Nanobody mutations against a Rhodococcus isopentenyl-diphosphate delta-isomerase

The starting design is a nanobody that rests mainly on the C-terminal helices of Rhodococcus isopentenyl-diphosphate delta-isomerase, with its CDR2 loop reaching a strand of the enzyme. All structures and binding effects described here are computed, and none is measured.

Target: MTLEPDLDIRRHVRLVDDASSDLGIVDKLHAHKDGGVRHRAFSVFMFSLDRRLLLQQRAATKYHWPLVWSNSCCGHPLSKSSVLGDAALRLQQELNVQAIDLTEAGTVEYRFDDSASDLTEWELNHVLFGTIGSTVAPNPDEVAATELVTPQQLREACAGRNVSAWFSTVLDTLLTSEVFLESKFSSEWQPTQGDRQ

Starting nanobody: QVQLVESGGGLAQAGGSLRLSCAASGRLFDNARMAWFRQPPGKEREFVAAGSWAGGVTYYADSVKGRFTISRDNAKNTVYLQMNSLKPEDTAVYYCAATENPFGSIFWNADYWGQGTQVTVSS

Numbering is sequential along each chain, and every mutation is in the nanobody. Its CDR3 loop makes most of the contacts, hydrogen bonding to target Ser168, Asp172 and Arg155 and laying aromatic side chains against target residues such as Phe167, Leu175 and Trp189.

What do p.Arg33Lys and p.Trp108Leu do together, when CDR1's Arg33 hydrogen bonds to target Ser168 and CDR3's Trp108 lies against target Arg155, Leu175, Trp189 and Pro191? Predicted affinity rises, and both are kept. The pose shifts: Lys33 retains the hydrogen bond and adds a salt bridge to target Asp172, while Leu108 meets target Leu175, Trp189 and Gln190. Either the charge pairing or the smaller hydrophobic side chain could be responsible.

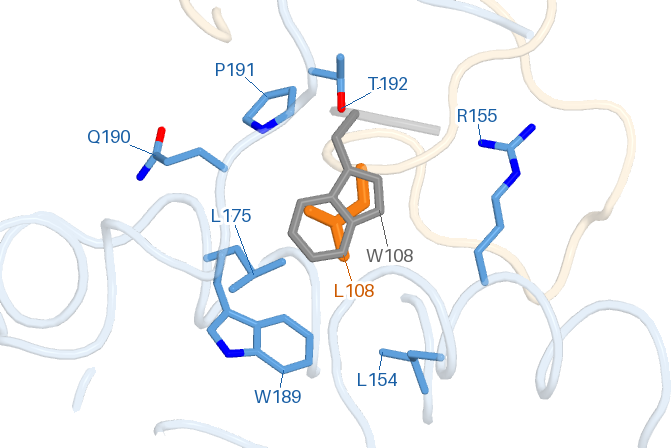
The p.Trp108Leu site near target Leu175, Trp189 and Gln190, with the old side chain gray, the new one orange and target residues blue. These views use one predicted model apiece and draw its polar contacts as dashes; the description keeps to bonds found in a majority of the models.

How does p.Tyr59Phe fare in CDR2, where the tyrosine touches target Thr169 and hydrogen bonds to target Asp172? Predicted affinity holds about level, and the best design so far stands. Phe59 contacts target Thr169, Asp172 and Thr173 without a hydrogen bond, suggesting that the hydroxyl is dispensable.

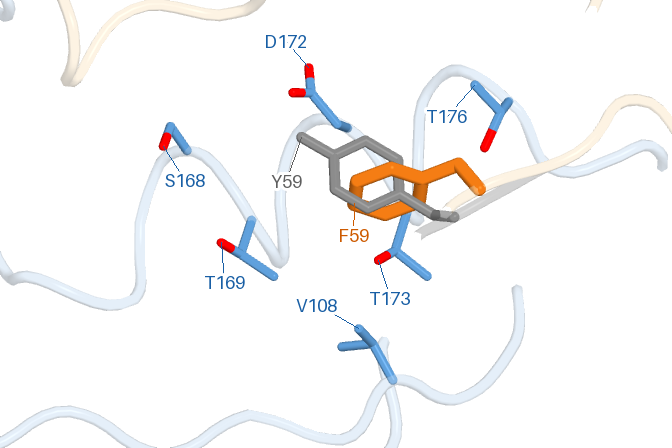
The p.Tyr59Phe site beside target Thr169, Asp172 and Thr173.

What follows from p.Pro102Phe with p.Ser105Lys in CDR3? Pro102 only grazes target Ser168, while Ser105 sits against target Leu171 and hydrogen bonds to target Asp172. The predicted effect is strongly negative, and both are dropped. The variant cannot be placed reliably on the target. Two larger side chains may crowd the interface, or the loop may need proline's rigidity.

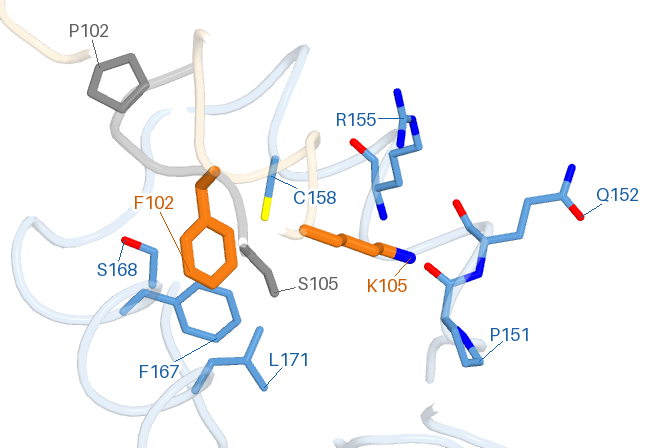
The p.Pro102Phe and p.Ser105Lys variant laid onto the earlier pose, near target Arg155, Ser168 and Leu171.

And p.Ser105Asn alone, replacing the same serine beside target Leu171 and Asp172? Predicted affinity falls steeply, so the serine stays. Again no dependable pose emerges. Asparagine can also form hydrogen bonds, so this spot probably requires serine's small size or precise geometry.

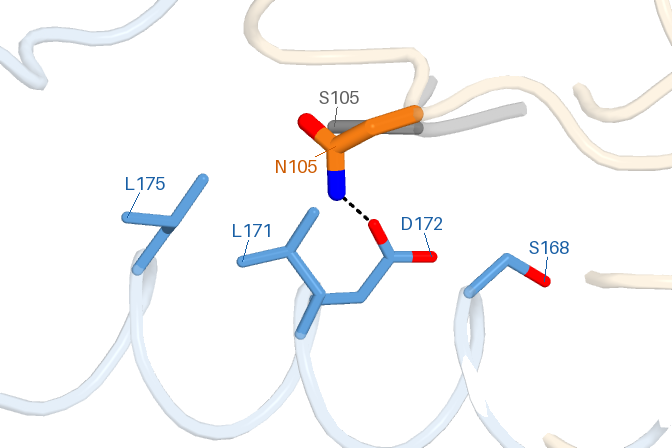
The p.Ser105Asn site beside target Leu171 and Asp172.

What happens with p.Phe107Ile, at a CDR3 ring lying against target Leu175, Thr176 and Pro191? The predicted effect is positive, and the mutation carries forward. Ile107 keeps those partners, adds target Asp172 and forms a backbone-to-backbone hydrogen bond with target Thr192. The nanobody's framework residues Phe37, Arg45 and Trp113 also reach the target's tail, although its Ile106 loses a backbone bond to target Asp172. A compact hydrophobic side chain may let the surfaces settle closer.

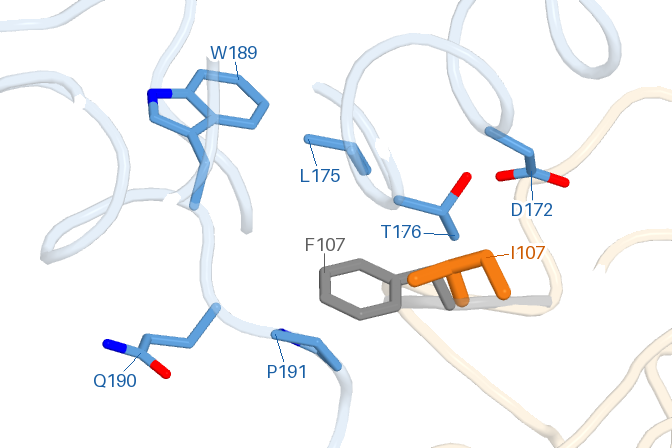
The p.Phe107Ile site among target Asp172, Leu175, Thr176 and Pro191.

How about p.Tyr59His with p.Ile107Arg? Tyr59 now touches target Asp172, and Ile107 contacts target Asp172, Leu175, Thr176 and Pro191. Predicted affinity falls sharply, and neither is retained. The binding pose is left uncertain. A long, charged arginine plausibly fits poorly beside target Leu175 and Pro191, but the histidine may share the blame.

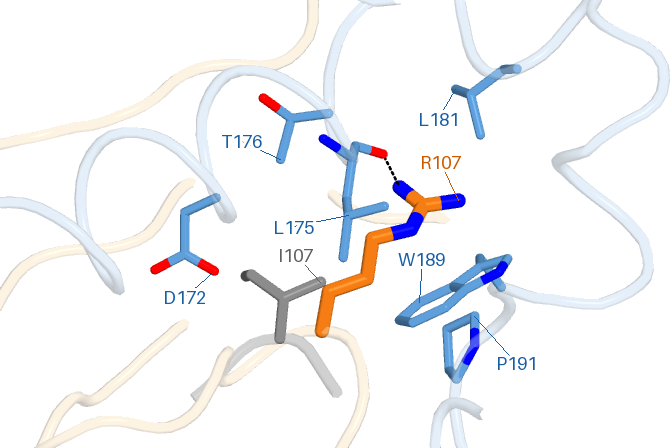
The p.Ile107Arg site near target Leu175, Thr176 and Pro191.

What comes of p.Phe103Gly and p.Leu108Val in CDR3, with Phe103 by now touching only target Ala165 and Leu108 resting on target Leu175 and Trp189? Predicted affinity rises, making this the best design so far. Gly103 merely brushes the target, while Val108 keeps both partners and adds target Pro151 and Gln190. The nanobody gains hydrogen bonds from Gly104 to target Ser168 and from Asn109 to the backbone of target Pro151, but loses its contacts with target Thr192. Shedding bulk may help the loop seat itself, though the trial cannot divide the credit.

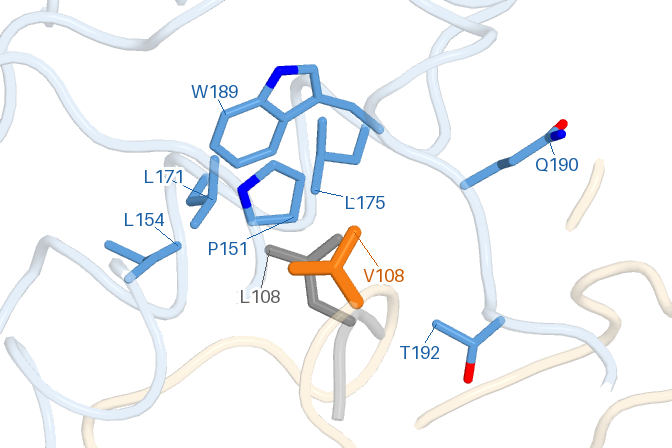
The p.Leu108Val site among target Pro151, Leu175, Trp189 and Gln190.

What does p.Tyr59Leu with p.Gly104Leu bring? Tyr59 here hydrogen bonds to the backbone of target Thr169 and touches target Asp172 and Thr173, while the backbone of CDR3's Gly104 bonds to target Ser168. The predicted effect is positive, and both mutations stay. Those hydrogen bonds disappear: Leu59 touches only target Asp172, and Leu104 lies against target Arg155 and Cys158. Covering that helix surface with a hydrophobic side chain could outweigh the losses, but neither mutation is tested alone.

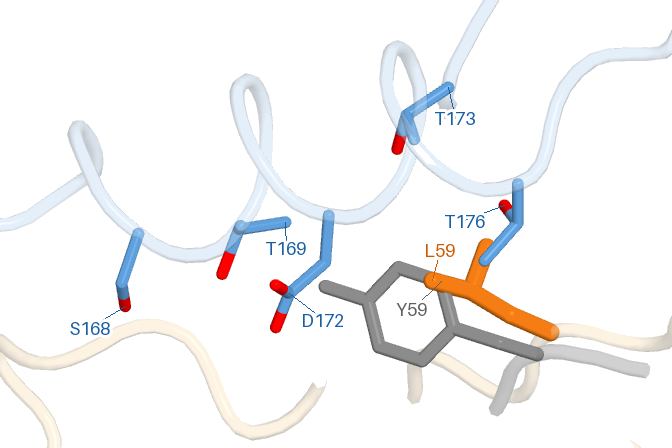
The p.Tyr59Leu site near target Thr169, Asp172 and Thr173.

What about p.Gly103Phe with p.Asn109Phe in CDR3? Gly103 skims target Phe167 and Ser168, while Asn109 hydrogen bonds to the backbone of target Pro151 and both packs against and bonds to target Arg155. Predicted affinity falls, and the pair is discarded. Phe103 reaches target Val163 and Phe109 covers target Pro151, Leu154 and Arg155, but the hydrogen bond to Pro151 is gone. The nanobody's Val108 also leaves target Pro151 and Leu175, so the added packing may come at the expense of the loop's fit.

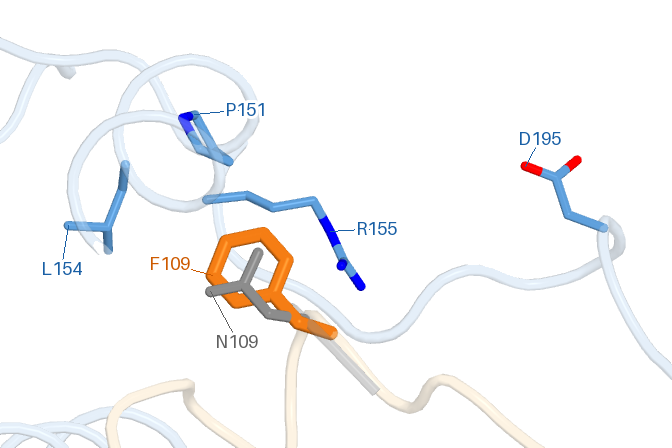
The p.Asn109Phe site beside target Pro151, Leu154 and Arg155.

How do p.Lys33Glu and p.Gly103Arg fare, given Lys33's hydrogen bond to target Ser168 and salt bridge to target Asp172, and Gly103's faint contact with target Phe167 and Ser168? There is little change in predicted affinity, and neither is adopted. Glu33 keeps the hydrogen bond but brings a like charge near target Asp172. Arg103 bonds to the backbone of target Val163 and touches target Ala165, and the nanobody's Ser52 gains a bond to target Thr169. These gains may offset the repulsion, or the salt bridge may matter little.

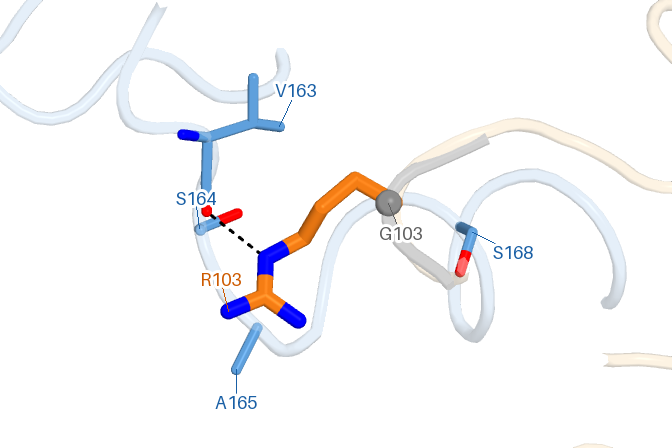
The p.Gly103Arg site near target Val163, Ser164 and Ala165.

What if p.Asn109Phe comes with p.Ala110Pro, when Asn109 engages target Pro151 and Arg155, and the backbone of neighboring Ala110 also bonds to that arginine? The predicted effect is negative, so both are set aside. Phe109 packs as before, but both positions lose their hydrogen bonds, and Pro110 makes no lasting contact. The nanobody's Val108 again loses target Pro151 and Leu175. Since this recurs with a different accompanying mutation, Phe109 is the likely cause.

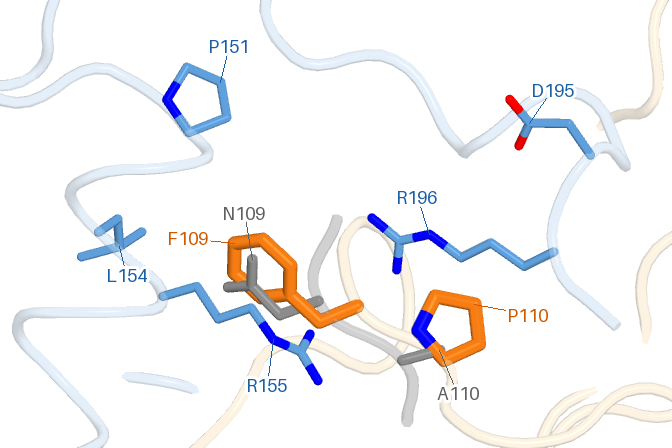
The p.Asn109Phe and p.Ala110Pro sites near target Pro151, Leu154 and Arg155.

What results from p.Ile107His with p.Asn109Met, replacing the isoleucine against target Asp172, Leu175, Thr176 and Pro191 and the asparagine bonded to target Pro151 and Arg155? Predicted affinity falls a long way, and neither is kept. His107 retains target Leu175 and Pro191 and bonds through its backbone to target Asp172, but loses target Thr176. Met109 lies against target Leu154 and Arg155 without hydrogen bonding. The nanobody also loses the salt bridge from its Asp111 to target Arg155 and the backbone bond from its Gly55 to target Arg111, suggesting a disturbance that spreads beyond the mutated sites.

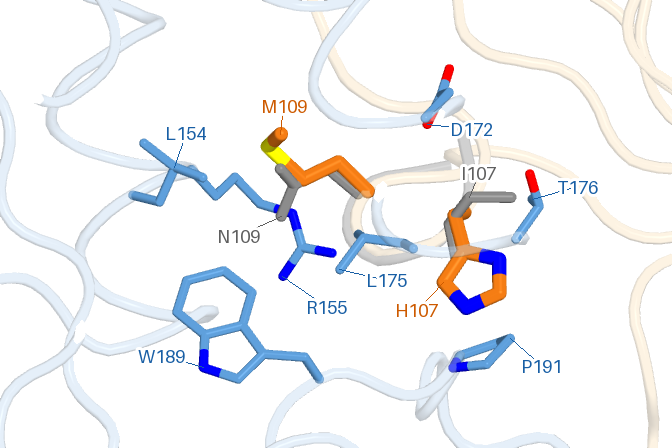
The p.Ile107His and p.Asn109Met sites near target Arg155, Asp172, Leu175 and Pro191.

How does the design respond to p.Ile106Ala and p.Tyr112Trp in CDR3, where Ile106 bonds to target Asp172 through its backbone and Tyr112 has no consistent target contact? The predicted effect is heavily negative, and the best design so far is unchanged. No trustworthy pose is found. The contacts do not explain this, since alanine could make the same backbone bond; either original side chain might support the loop's shape.

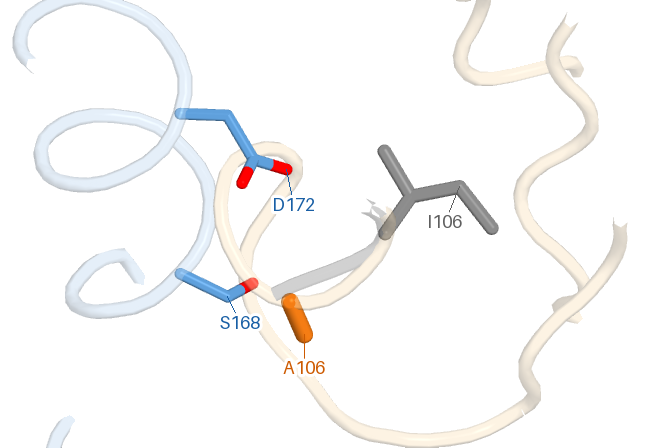
The p.Ile106Ala site, with the variant laid onto the earlier pose, near target Ser168 and Asp172.

What does p.Asn109His do alone, in place of the asparagine bonded to target Pro151 and Arg155? The predicted effect is roughly neutral, and asparagine remains. His109 preserves both hydrogen bonds and also touches target Leu154. Unlike phenylalanine or methionine, histidine has a side chain that can donate a hydrogen bond to the backbone of target Pro151, which probably explains why it is tolerated.

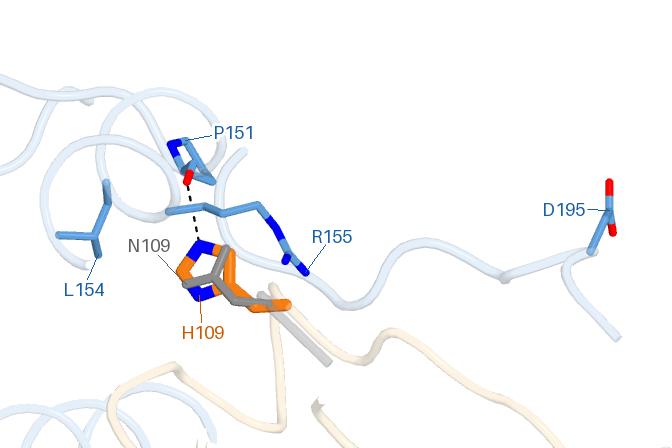
The p.Asn109His site beside target Pro151, Leu154 and Arg155.

And p.Gly56Thr with p.Val108Thr, when CDR2's Gly56 makes no regular target contact and CDR3's Val108 nestles against target Pro151, Leu175 and Trp189? Predicted affinity falls substantially, and both are dropped. Thr56 gains no stable contact, and Thr108 keeps only target Trp189. The nanobody's Gly55 and Asn109 lose their hydrogen bonds to target Arg111 and Pro151, respectively. A hydroxyl may suit the hydrophobic patch poorly, and replacing glycine may strain CDR2; either could account for the loss.

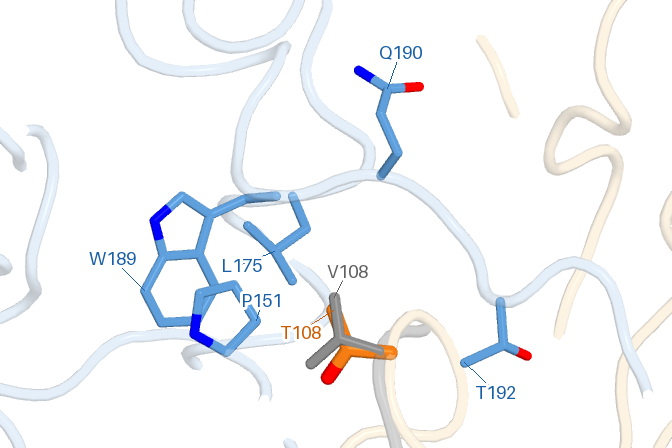
The p.Val108Thr site among target Pro151, Leu175 and Trp189.

The best design overall comes from the eighth trial, with a confidently modelled interface and predicted affinity far above the start. It carries p.Arg33Lys, p.Tyr59Leu, p.Phe103Gly, p.Gly104Leu, p.Phe107Ile and p.Trp108Val.

Final nanobody: QVQLVESGGGLAQAGGSLRLSCAASGRLFDNAKMAWFRQPPGKEREFVAAGSWAGGVTLYADSVKGRFTISRDNAKNTVYLQMNSLKPEDTAVYYCAATENPGLSIIVNADYWGQGTQVTVSS

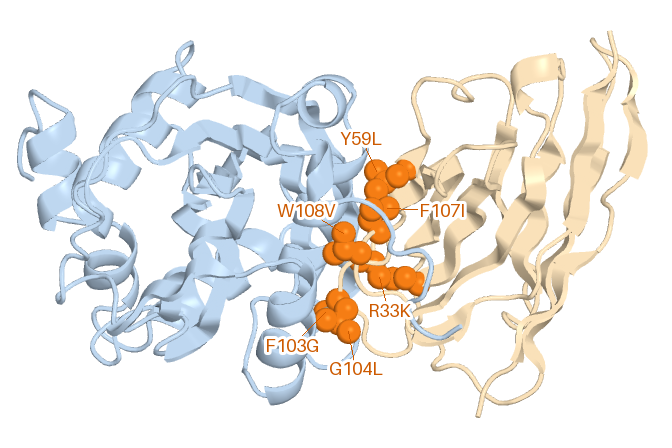
The whole final complex, with the target pale blue, the nanobody pale orange and side chains that differ from the start as orange spheres.

What does this target want from a binder? The predictions favor compact hydrophobic side chains in CDR3: Ile107 and Val108 over the patch formed by target Pro151, Leu175, Trp189 and Pro191, and Leu104 against target Arg155 and Cys158. Around these they favor well-placed polar groups: a small Ser105 bonded to target Asp172, and asparagine or histidine at nanobody position 109 for the backbone of target Pro151. The nanobody's Asp111 pairs with target Arg155, and its Gly55 ties CDR2 to the backbone of target Arg111. Nanobody positions 33, 59 and 103 appear more forgiving.

The predictions argue against enlarging Ser105. With less certainty, because the mutations come in pairs, they also disfavor polar or charged side chains at nanobody positions 107 and 108, purely hydrophobic ones at 109, and changes to the nanobody's Gly56, Pro102, Ile106 or Tyr112.